Q: A methionine on one helix of the target, a VRR-NUC domain-containing protein, sits among the aromatic side chains of a modelled nanobody binder.

The target sequence is: MRTEKDIENYLKKKTKGLCLKFTSPGTIGVPDRIVVMNTGTFFVEVKAPGKKPRPSQVAMHKKIKEAGQHVWVVDSYESVDMALKEMENWV

The starting nanobody is: QLQLVESGGGLVQAGGSLRLSCTASGSAWRMGWFRQGPGKEREFVAYIKSDEGSKYYADSVKGRFTISRDNAKNTLYLQMNSLKSEDTAVYYCAAGLDERRFQLVWGKGTRVTVSS

This is the structural model for those sequences.
């Protein structure tokens, strides 16, 4: 039904700001996207419906959290809507 | 897997009120409501975080709907006031188990019909 690509495209469409592809050559497990909006900058991992982050992604998410930032994991249009609503109200 | 059971749906006149409940089989970081009207995609209504105070609403329901939760009972509520025909939908309870993982578990839904 809906694919990871569909969900990523929905995230891009609904973001009130920039939704940029994130890569880090030589580093595994980095999040798929950086969302930049007037409330802040957010890392987002996009998964196919019901799929969880891979072990390397979980390890990287933990390092990002230890560095003081967060990785938001979404796998549906509804989760994208909830995440973006929270980001838009981020303090 | 977490189980969610909604209740409280029914038929109500426009301008009226209805209270929905959703009981979860365990704790959840986020709980919320989505709805699907006839011929429409499922849309966000409201959600609330585990602190019971961080609440988020769709613009179409602000000021009319109030979300709340009782963590001791693992129960989510939606108080719907000033109902309009546009609020007619199947209302779904959803829950996320993690602070940053917005992956959701879904209830089966409860039907709300608002007659004019």
């Amino acid at each position: 039904m809906r694919t990871e690509k569909d969900i990523e495209n929905y995230l891009k469409k609904k973001t009130k700001g920039l939704c940029l592809k994130f890569t880090s050559p030589g580093t595994i497990g980095v999040p798929d996207r950086i969302v930049v909006m007037n409330t802040g900058t957010f890392f987002v991992e996009v998964k196919a419906p019901g799929k969880k982050p891979r072990p390397s992604q979980v390890a990287m998410h933990k390092k990002i959290k230890e560095a003081g930032q967060h990785v938001w994991v979404v796998d549906s249009y509804e989760s994208v809507d909830m995440a973006l609503k929270e980001m838009e109200n981020w303090v | 897997q977490l189980q969610l059971v909604e209740s409280g749906g029914g038929l109500v006149q426009a301008g009226g009120s209805l209270r929905l409940s959703c009981t979860a089989s365990g704790s959840a970081w986020r709980m919320g409501w989505f709805r699907q009207g006839p011929g429409k995609e499922r849309e966000f209504v409201a959600y609330i975080k585990s602190d019971e105070g961080s609440k988020y609403y769709a613009d179409s329901v602000k000021g009319r709907f109030t979300i709340s939760r009782d963590n001791a009972k693992n129960t989510l509520y939606l108080q719907m006031n000033s109902l309009k025909s546009e609020d007619t939908a199947v209302y779904y309870c959803a829950a996320g188990l993690d602070e940053r993982r917005f992956q959701l578990v879904w209830g089966k839904g409860t039907r709300v019909t608002v007659s004019s």

How do they meet?

A: That residue is target Met82, counting sequentially along each chain rather than by an antibody scheme. Binder Phe34, Phe44, Tyr47, Phe102 and Leu104 gather around it, while the binder's CDR3 loop pairs backbone to backbone with a target strand at Val73. All structures and outcomes here are predictions, with no binding measurements behind them. Each design is built on and compared with the best so far, called the reference.

Q: What happens with glycine in place of binder Glu52, which has no lasting target contact?

A: The design ranks about the same and is not kept. Glycine makes no steady contact either, so the position probably matters little to the interface.

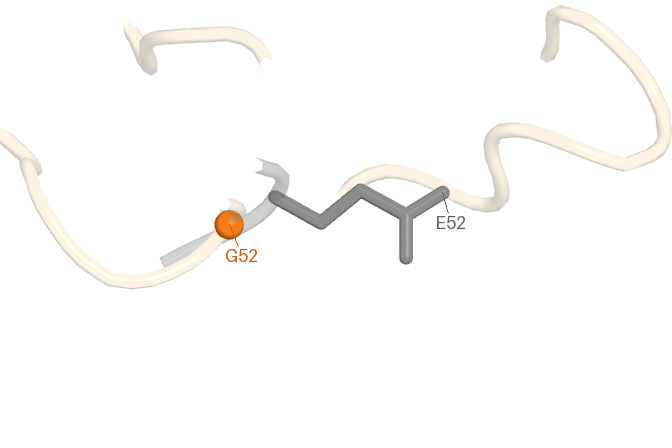
Glycine in place of Glu52, with no target residue near enough to draw; close-ups show old side chains gray, new ones orange and target residues blue. Dashes in these pictures mark polar contacts in a single prediction; the text counts only contacts that most of the models share.

Q: What about isoleucine in place of Phe102 and asparagine in place of Gln103? The phenylalanine lies against target Trp72, Ser79, Met82 and Ala83 and pairs with Val73. The glutamine touches target Val73 and Asp75 and hydrogen-bonds to the Lys51 backbone.

A: The pair is predicted to be neutral, so the reference stands. Ile102 keeps the same partners, suggesting that a ring is unnecessary, while Asn103 only grazes target Asp75.

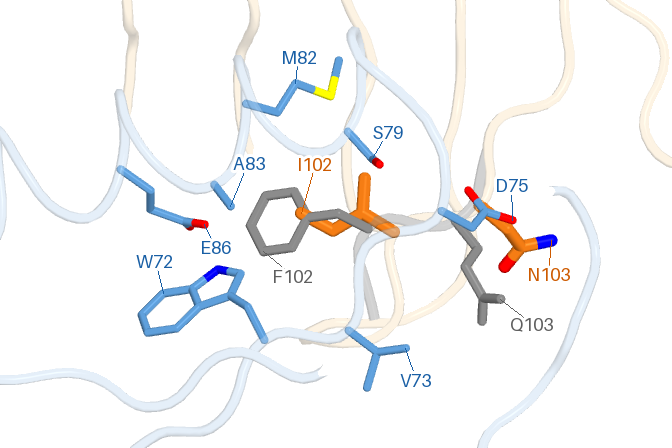
Isoleucine in place of Phe102 and asparagine in place of Gln103, with target Trp72, Asp75 and Met82.

Q: Binder Arg100 hydrogen-bonds to target His70 and rests against it, Trp72 and Trp90. How does glutamine in its place fare?

A: It is superior by the score and becomes the reference. Gln100 retains only the backbone pairing with target Val73, and binder Glu99 gains a salt bridge to target Lys65. Removing a positive charge near that lysine may be what helps.

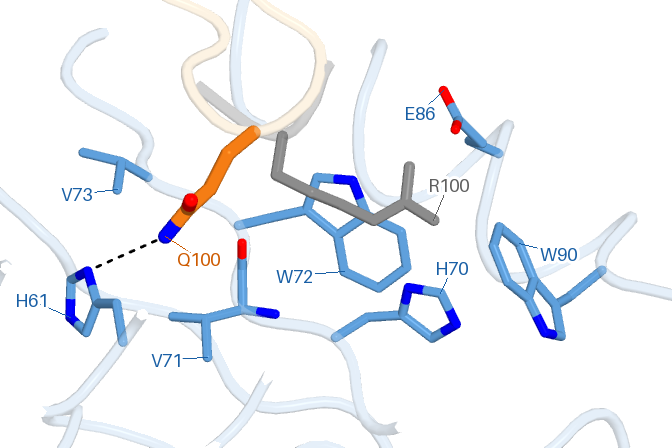
Glutamine in place of Arg100, with target His70, Trp72, Val73 and Trp90.

Q: And tyrosine in place of Arg30, which touches target Met82 and forms a salt bridge with Glu86?

A: The ranking hardly moves, and arginine stays. Tyr30 still meets the methionine but cannot form the salt bridge, which therefore seems dispensable.

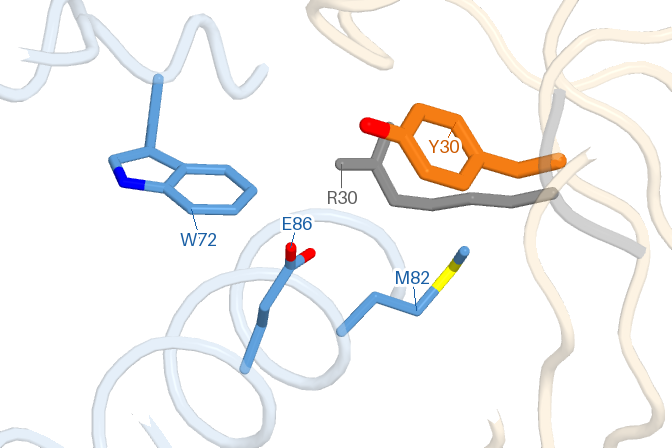
Tyrosine in place of Arg30, with target Trp72, Met82 and Glu86.

Q: Binder Leu104 nestles against Glu78 and Met82 on the target helix. What does tryptophan in its place do?

A: It is predicted to be strongly deleterious. No reliable binding arrangement emerges, perhaps because the double ring is too bulky for the space.

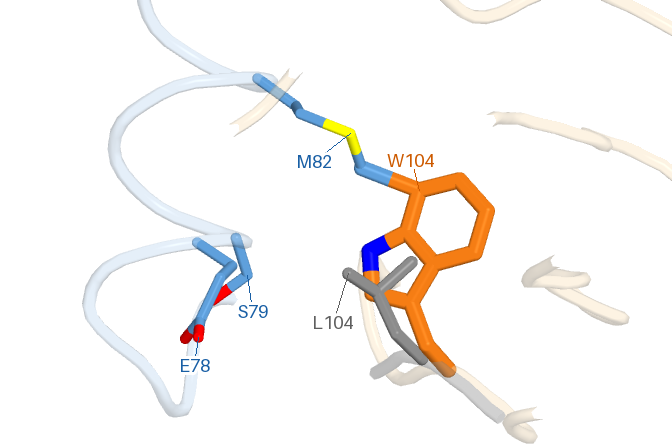
Tryptophan in place of Leu104, with target Glu78, Ser79 and Met82.

Q: What of glycine in place of Arg30 with isoleucine in place of Leu104, changing two neighbors of target Met82?

A: This design ranks worse. Gly30 loses touch with the target, while Ile104 keeps leucine's partners and adds target Ser79. Binder Tyr47, Tyr57 and Gln103 lose hydrogen bonds, suggesting a wider shift that either substitution could cause.

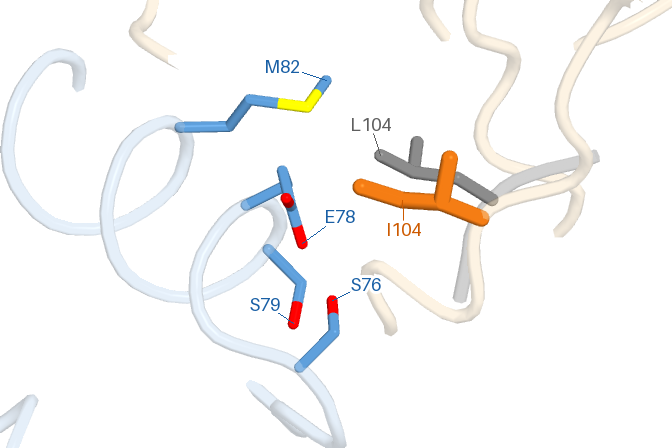
Isoleucine in place of Leu104, with target Glu78, Ser79 and Met82.

Q: Suppose the binder has tyrosine in place of Phe102 and phenylalanine in place of Leu104, both of which also touch target Met82?

A: That is inferior by the score. Tyr102 adds hydrogen bonds to target Trp72 and Glu86, and Phe104 reaches target Ser79. However, binder Arg42 loses its salt bridge to target Glu78, and binder Tyr47 its bond to the methionine's backbone. The larger pair may nudge the nanobody framework away from the helix.

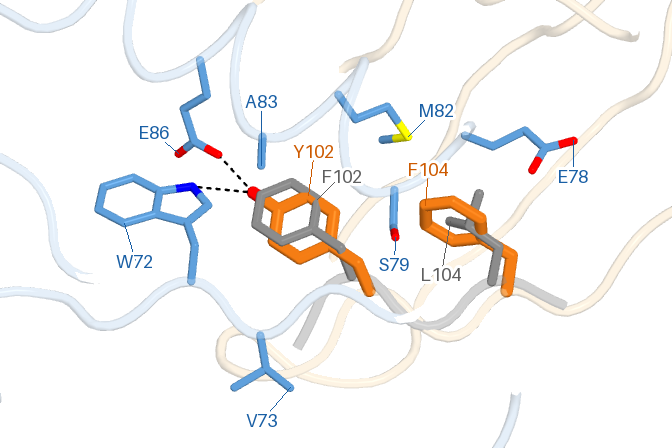
Tyrosine in place of Phe102 and phenylalanine in place of Leu104, with target Trp72, Glu78, Met82 and Glu86.

Q: At those same positions, how about arginine in place of Phe102 and tryptophan in place of Leu104?

A: The design ranks far worse and cannot be placed on the target with confidence. Trp104 does this alone, so the cost of a charge at binder position 102 cannot be separated out.

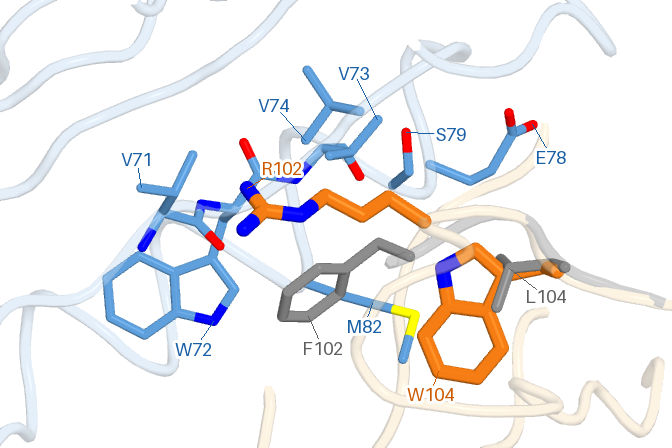
Arginine in place of Phe102 and tryptophan in place of Leu104, laid onto the earlier pose beside target Trp72, Glu78 and Met82.

Q: Binder Tyr56 lies along target Lys85, Glu86 and Asn89, and binder Glu99 pairs with target Lys65. What follows from glutamine in place of Tyr56 and leucine in place of Glu99?

A: Together they are predicted to be deleterious. Gln56 hydrogen-bonds to target Asn89 but leaves Glu86, Leu99 merely brushes target Lys65, and binder Tyr47 loses its hydrogen bonds. The missing ring, the missing salt bridge or both could be responsible.

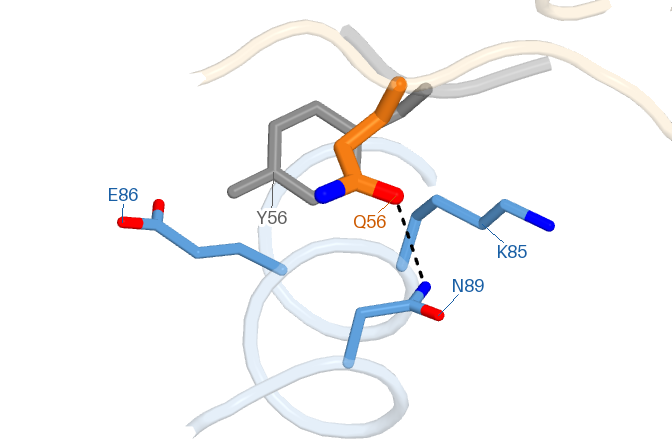
Glutamine in place of Tyr56, with target Lys85, Glu86 and Asn89.

Q: And arginine in place of Tyr47 with valine in place of Gln103? The tyrosine hydrogen-bonds to target Glu86 and the Met82 backbone, the glutamine now to target Asp75.

A: By the score, that is far inferior. No dependable complex is predicted, so new contacts are unknown. Losing hydrogen bonds in both framework and loop is a plausible cause.

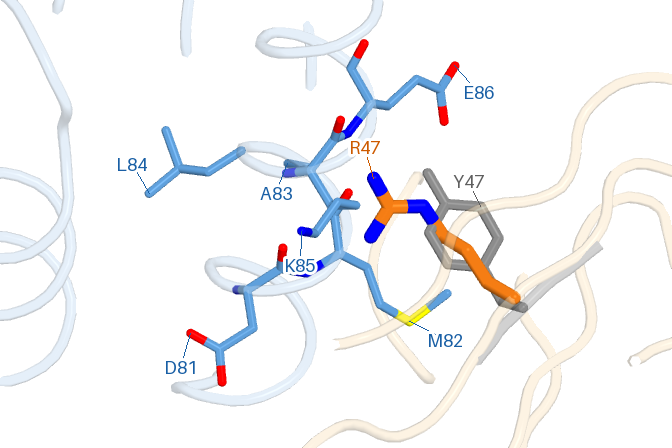
Arginine in place of Tyr47, laid onto the earlier pose beside target Met82, Lys85 and Glu86.

Q: What about just lysine in place of Tyr56, the ring against target Lys85, Glu86 and Asn89?

A: It ranks far worse, and the binder's position becomes uncertain. Lysine gives up a flat packing surface and may also be repelled by target Lys85.

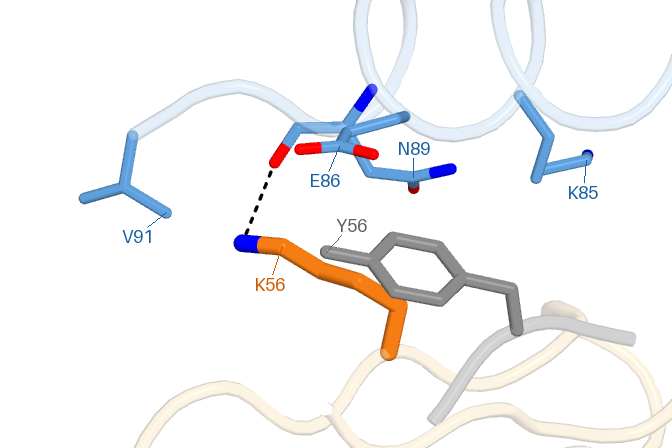
Lysine in place of Tyr56, with target Lys85, Glu86 and Asn89.

Q: How does isoleucine in place of Phe102 fare with histidine in place of Gln103? The first sits between target Trp72 and Met82, the second against target Asp75.

A: The combination is predicted to be strongly beneficial and becomes the reference. Both positions keep their partners, while binder Arg101 gains a hydrogen bond to the target Gly50 backbone and contact with Lys52. The loop may settle more favorably. Ile102 is neutral alongside Asn103 in an earlier background, which hints at a role for histidine, but neither substitution is isolated.

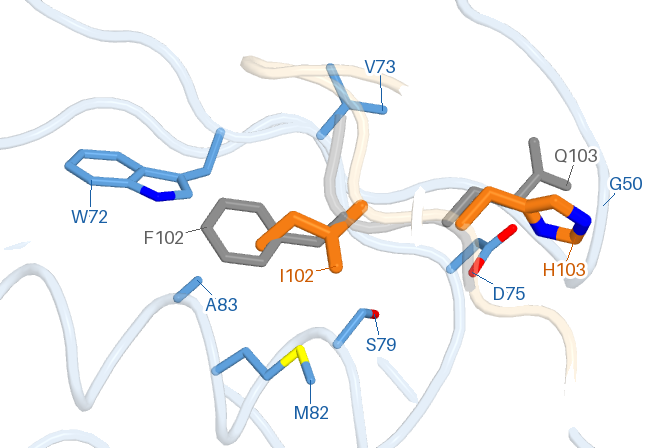
Isoleucine in place of Phe102 and histidine in place of Gln103, with target Gly50, Trp72, Asp75 and Met82.

Q: What happens with lysine in place of Tyr47 and glutamine in place of Leu104, which both flank target Met82?

A: The design ranks far worse. The binder docks differently, with Lys47 at target Thr39 and Val91, and Gln104 at target Asn89, Trp90 and Val91. Polar side chains probably make a poor surround for the methionine.

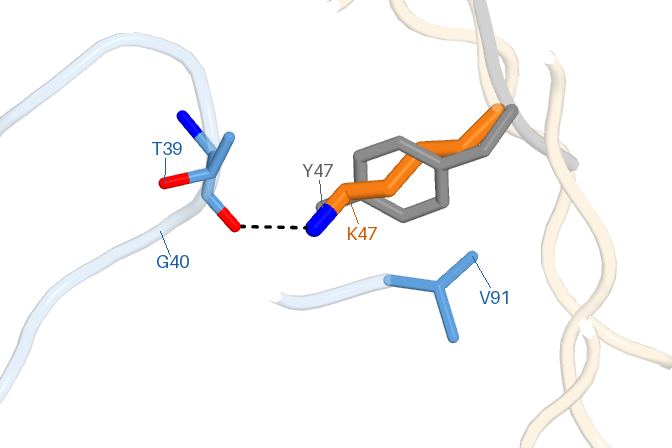
Lysine in place of Tyr47, with the old binder laid onto the new pose near target Thr39, Gly40 and Val91.

Q: And leucine in place of Ile102, which touches target Trp72, Ser79, Met82 and Ala83?

A: Leucine is inferior by the score. It loses the methionine contact and keeps the rest. Branching farther from the backbone may fit this strand-paired position less well, though the contacts do not settle the reason.

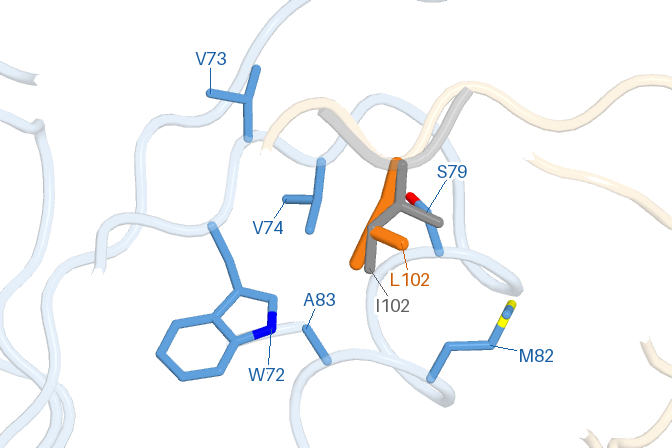
Leucine in place of Ile102, with target Trp72, Ser79, Met82 and Ala83.

Q: Binder Trp29 has no steady target contact, and Gln100 bonds to the backbone of target Val71 and Val73. What about tyrosine in place of each?

A: This ranks better and is carried forward as the reference. Tyr29 makes no steady contact. Tyr100 spreads over target Pro53, His61, Lys65, Val71 and Val73 and hydrogen-bonds to His61. Binder Arg101 gains a salt bridge to target Asp75, although binder Glu99 loses its own and Ile102 leaves target Met82. The new packing is the likelier explanation, but Tyr29 may contribute.

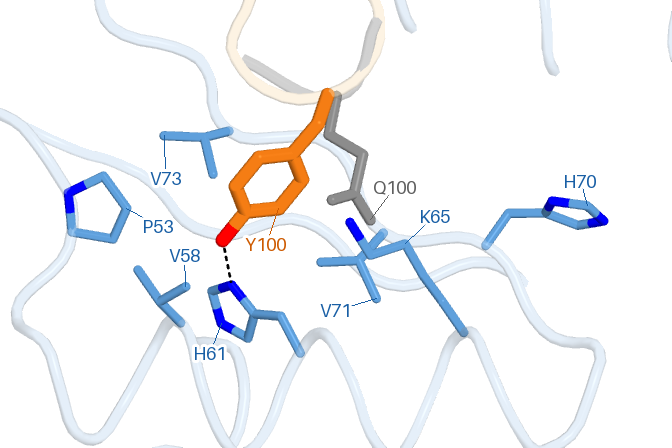
Tyrosine in place of Gln100, with target Pro53, His61, Lys65, Val71 and Val73.

Q: What does aspartate do in place of Ile102, now resting on target Trp72, Ser79 and Ala83?

A: The prediction is strongly deleterious. Asp102 keeps only the backbone pairing, and binder Tyr100 loses its bond to target His61. A charge is probably costly in this largely nonpolar spot.

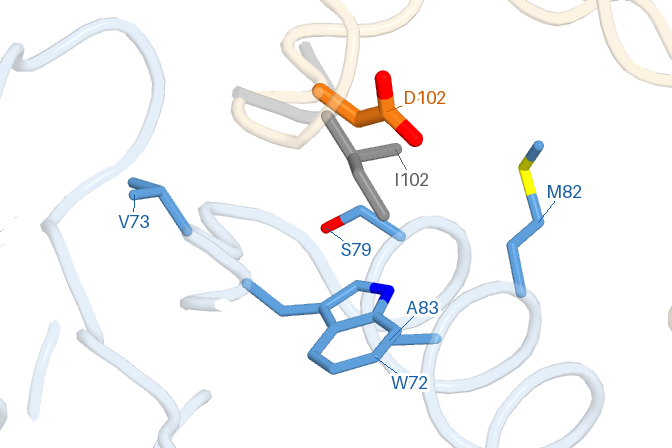
Aspartate in place of Ile102, with target Trp72, Val73, Ser79 and Ala83.

Q: And aspartate in place of Tyr100, whose ring spans target Pro53, His61 and Lys65?

A: It is predicted to be neutral, so tyrosine stays. Asp100 keeps the backbone pairing and forms a salt bridge with target Lys65, which may offset the lost packing.

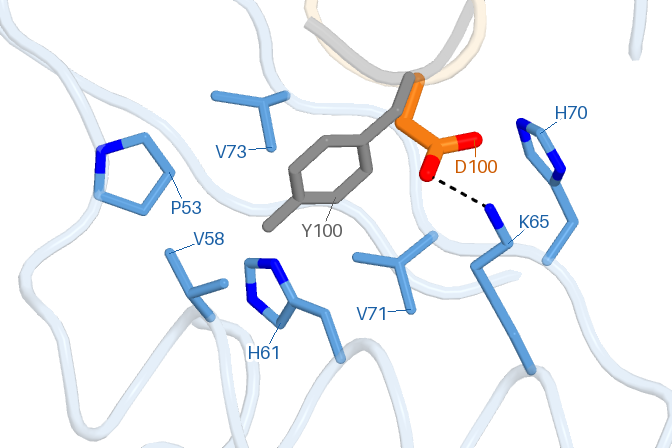
Aspartate in place of Tyr100, with target Pro53, His61, Lys65 and Val73.

Q: What of serine in place of Glu99, which now just grazes target Trp72, with phenylalanine in place of Leu104, beside target Glu78 and Met82?

A: That design is far inferior by the score. Ser99 has no stable contact, and Phe104 adds target Ser79. Binder Tyr47 loses its bond to the methionine's backbone, as in the other Phe104 design. Crowding seems likely, though serine could share the blame.

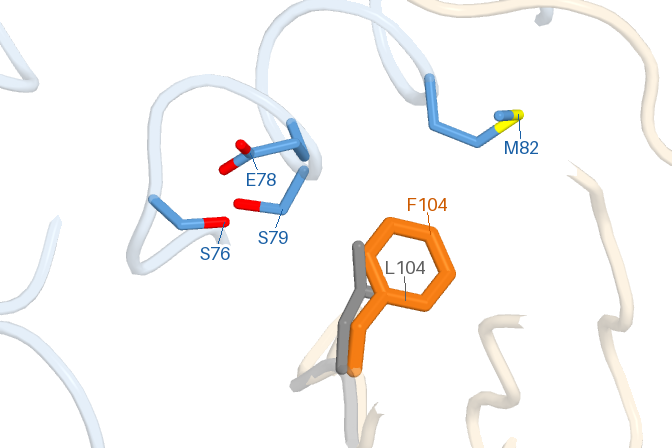
Phenylalanine in place of Leu104, with target Glu78, Ser79 and Met82.

Q: Which design is best overall?

A: The one carrying Tyr29, Tyr100, Ile102 and His103, which ranks far better than the start and has a confidently predicted interface.

Its sequence is: QLQLVESGGGLVQAGGSLRLSCTASGSAYRMGWFRQGPGKEREFVAYIKSDEGSKYYADSVKGRFTISRDNAKNTLYLQMNSLKSEDTAVYYCAAGLDEYRIHLVWGKGTRVTVSS

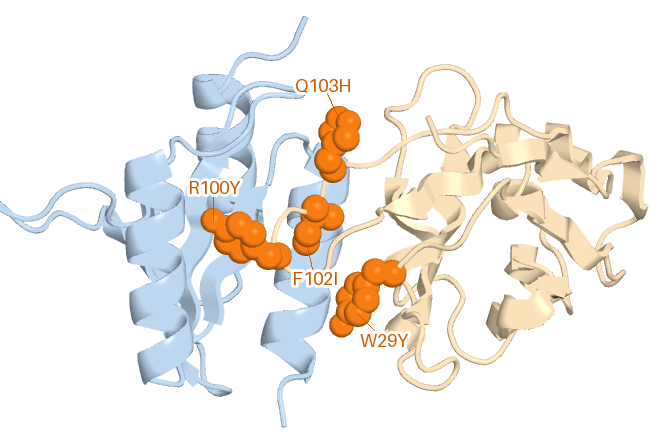
The whole final complex, target pale blue and binder pale orange, with side chains that differ from the start as orange spheres.

Q: So what does this target want from a binder?

A: The predictions favor a loop paired with the target backbone at Val73. Binder position 102 suits a hydrophobic side chain, with isoleucine ahead of leucine and far ahead of aspartate, accompanied by His103 bonding to target Asp75. Binder position 100 accepts either tyrosine for packing or aspartate for pairing with target Lys65, while arginine is less favored.

Along the target helix, they favor binder Tyr47 and Leu104 around the methionine, binder Tyr56 against target Lys85, and binder Arg42 and Lys49 facing target Glu78 and Glu86. They disfavor bulky rings at binder position 104, charge at 102, and designs that trade Tyr47 or Tyr56 for flexible polar or basic side chains.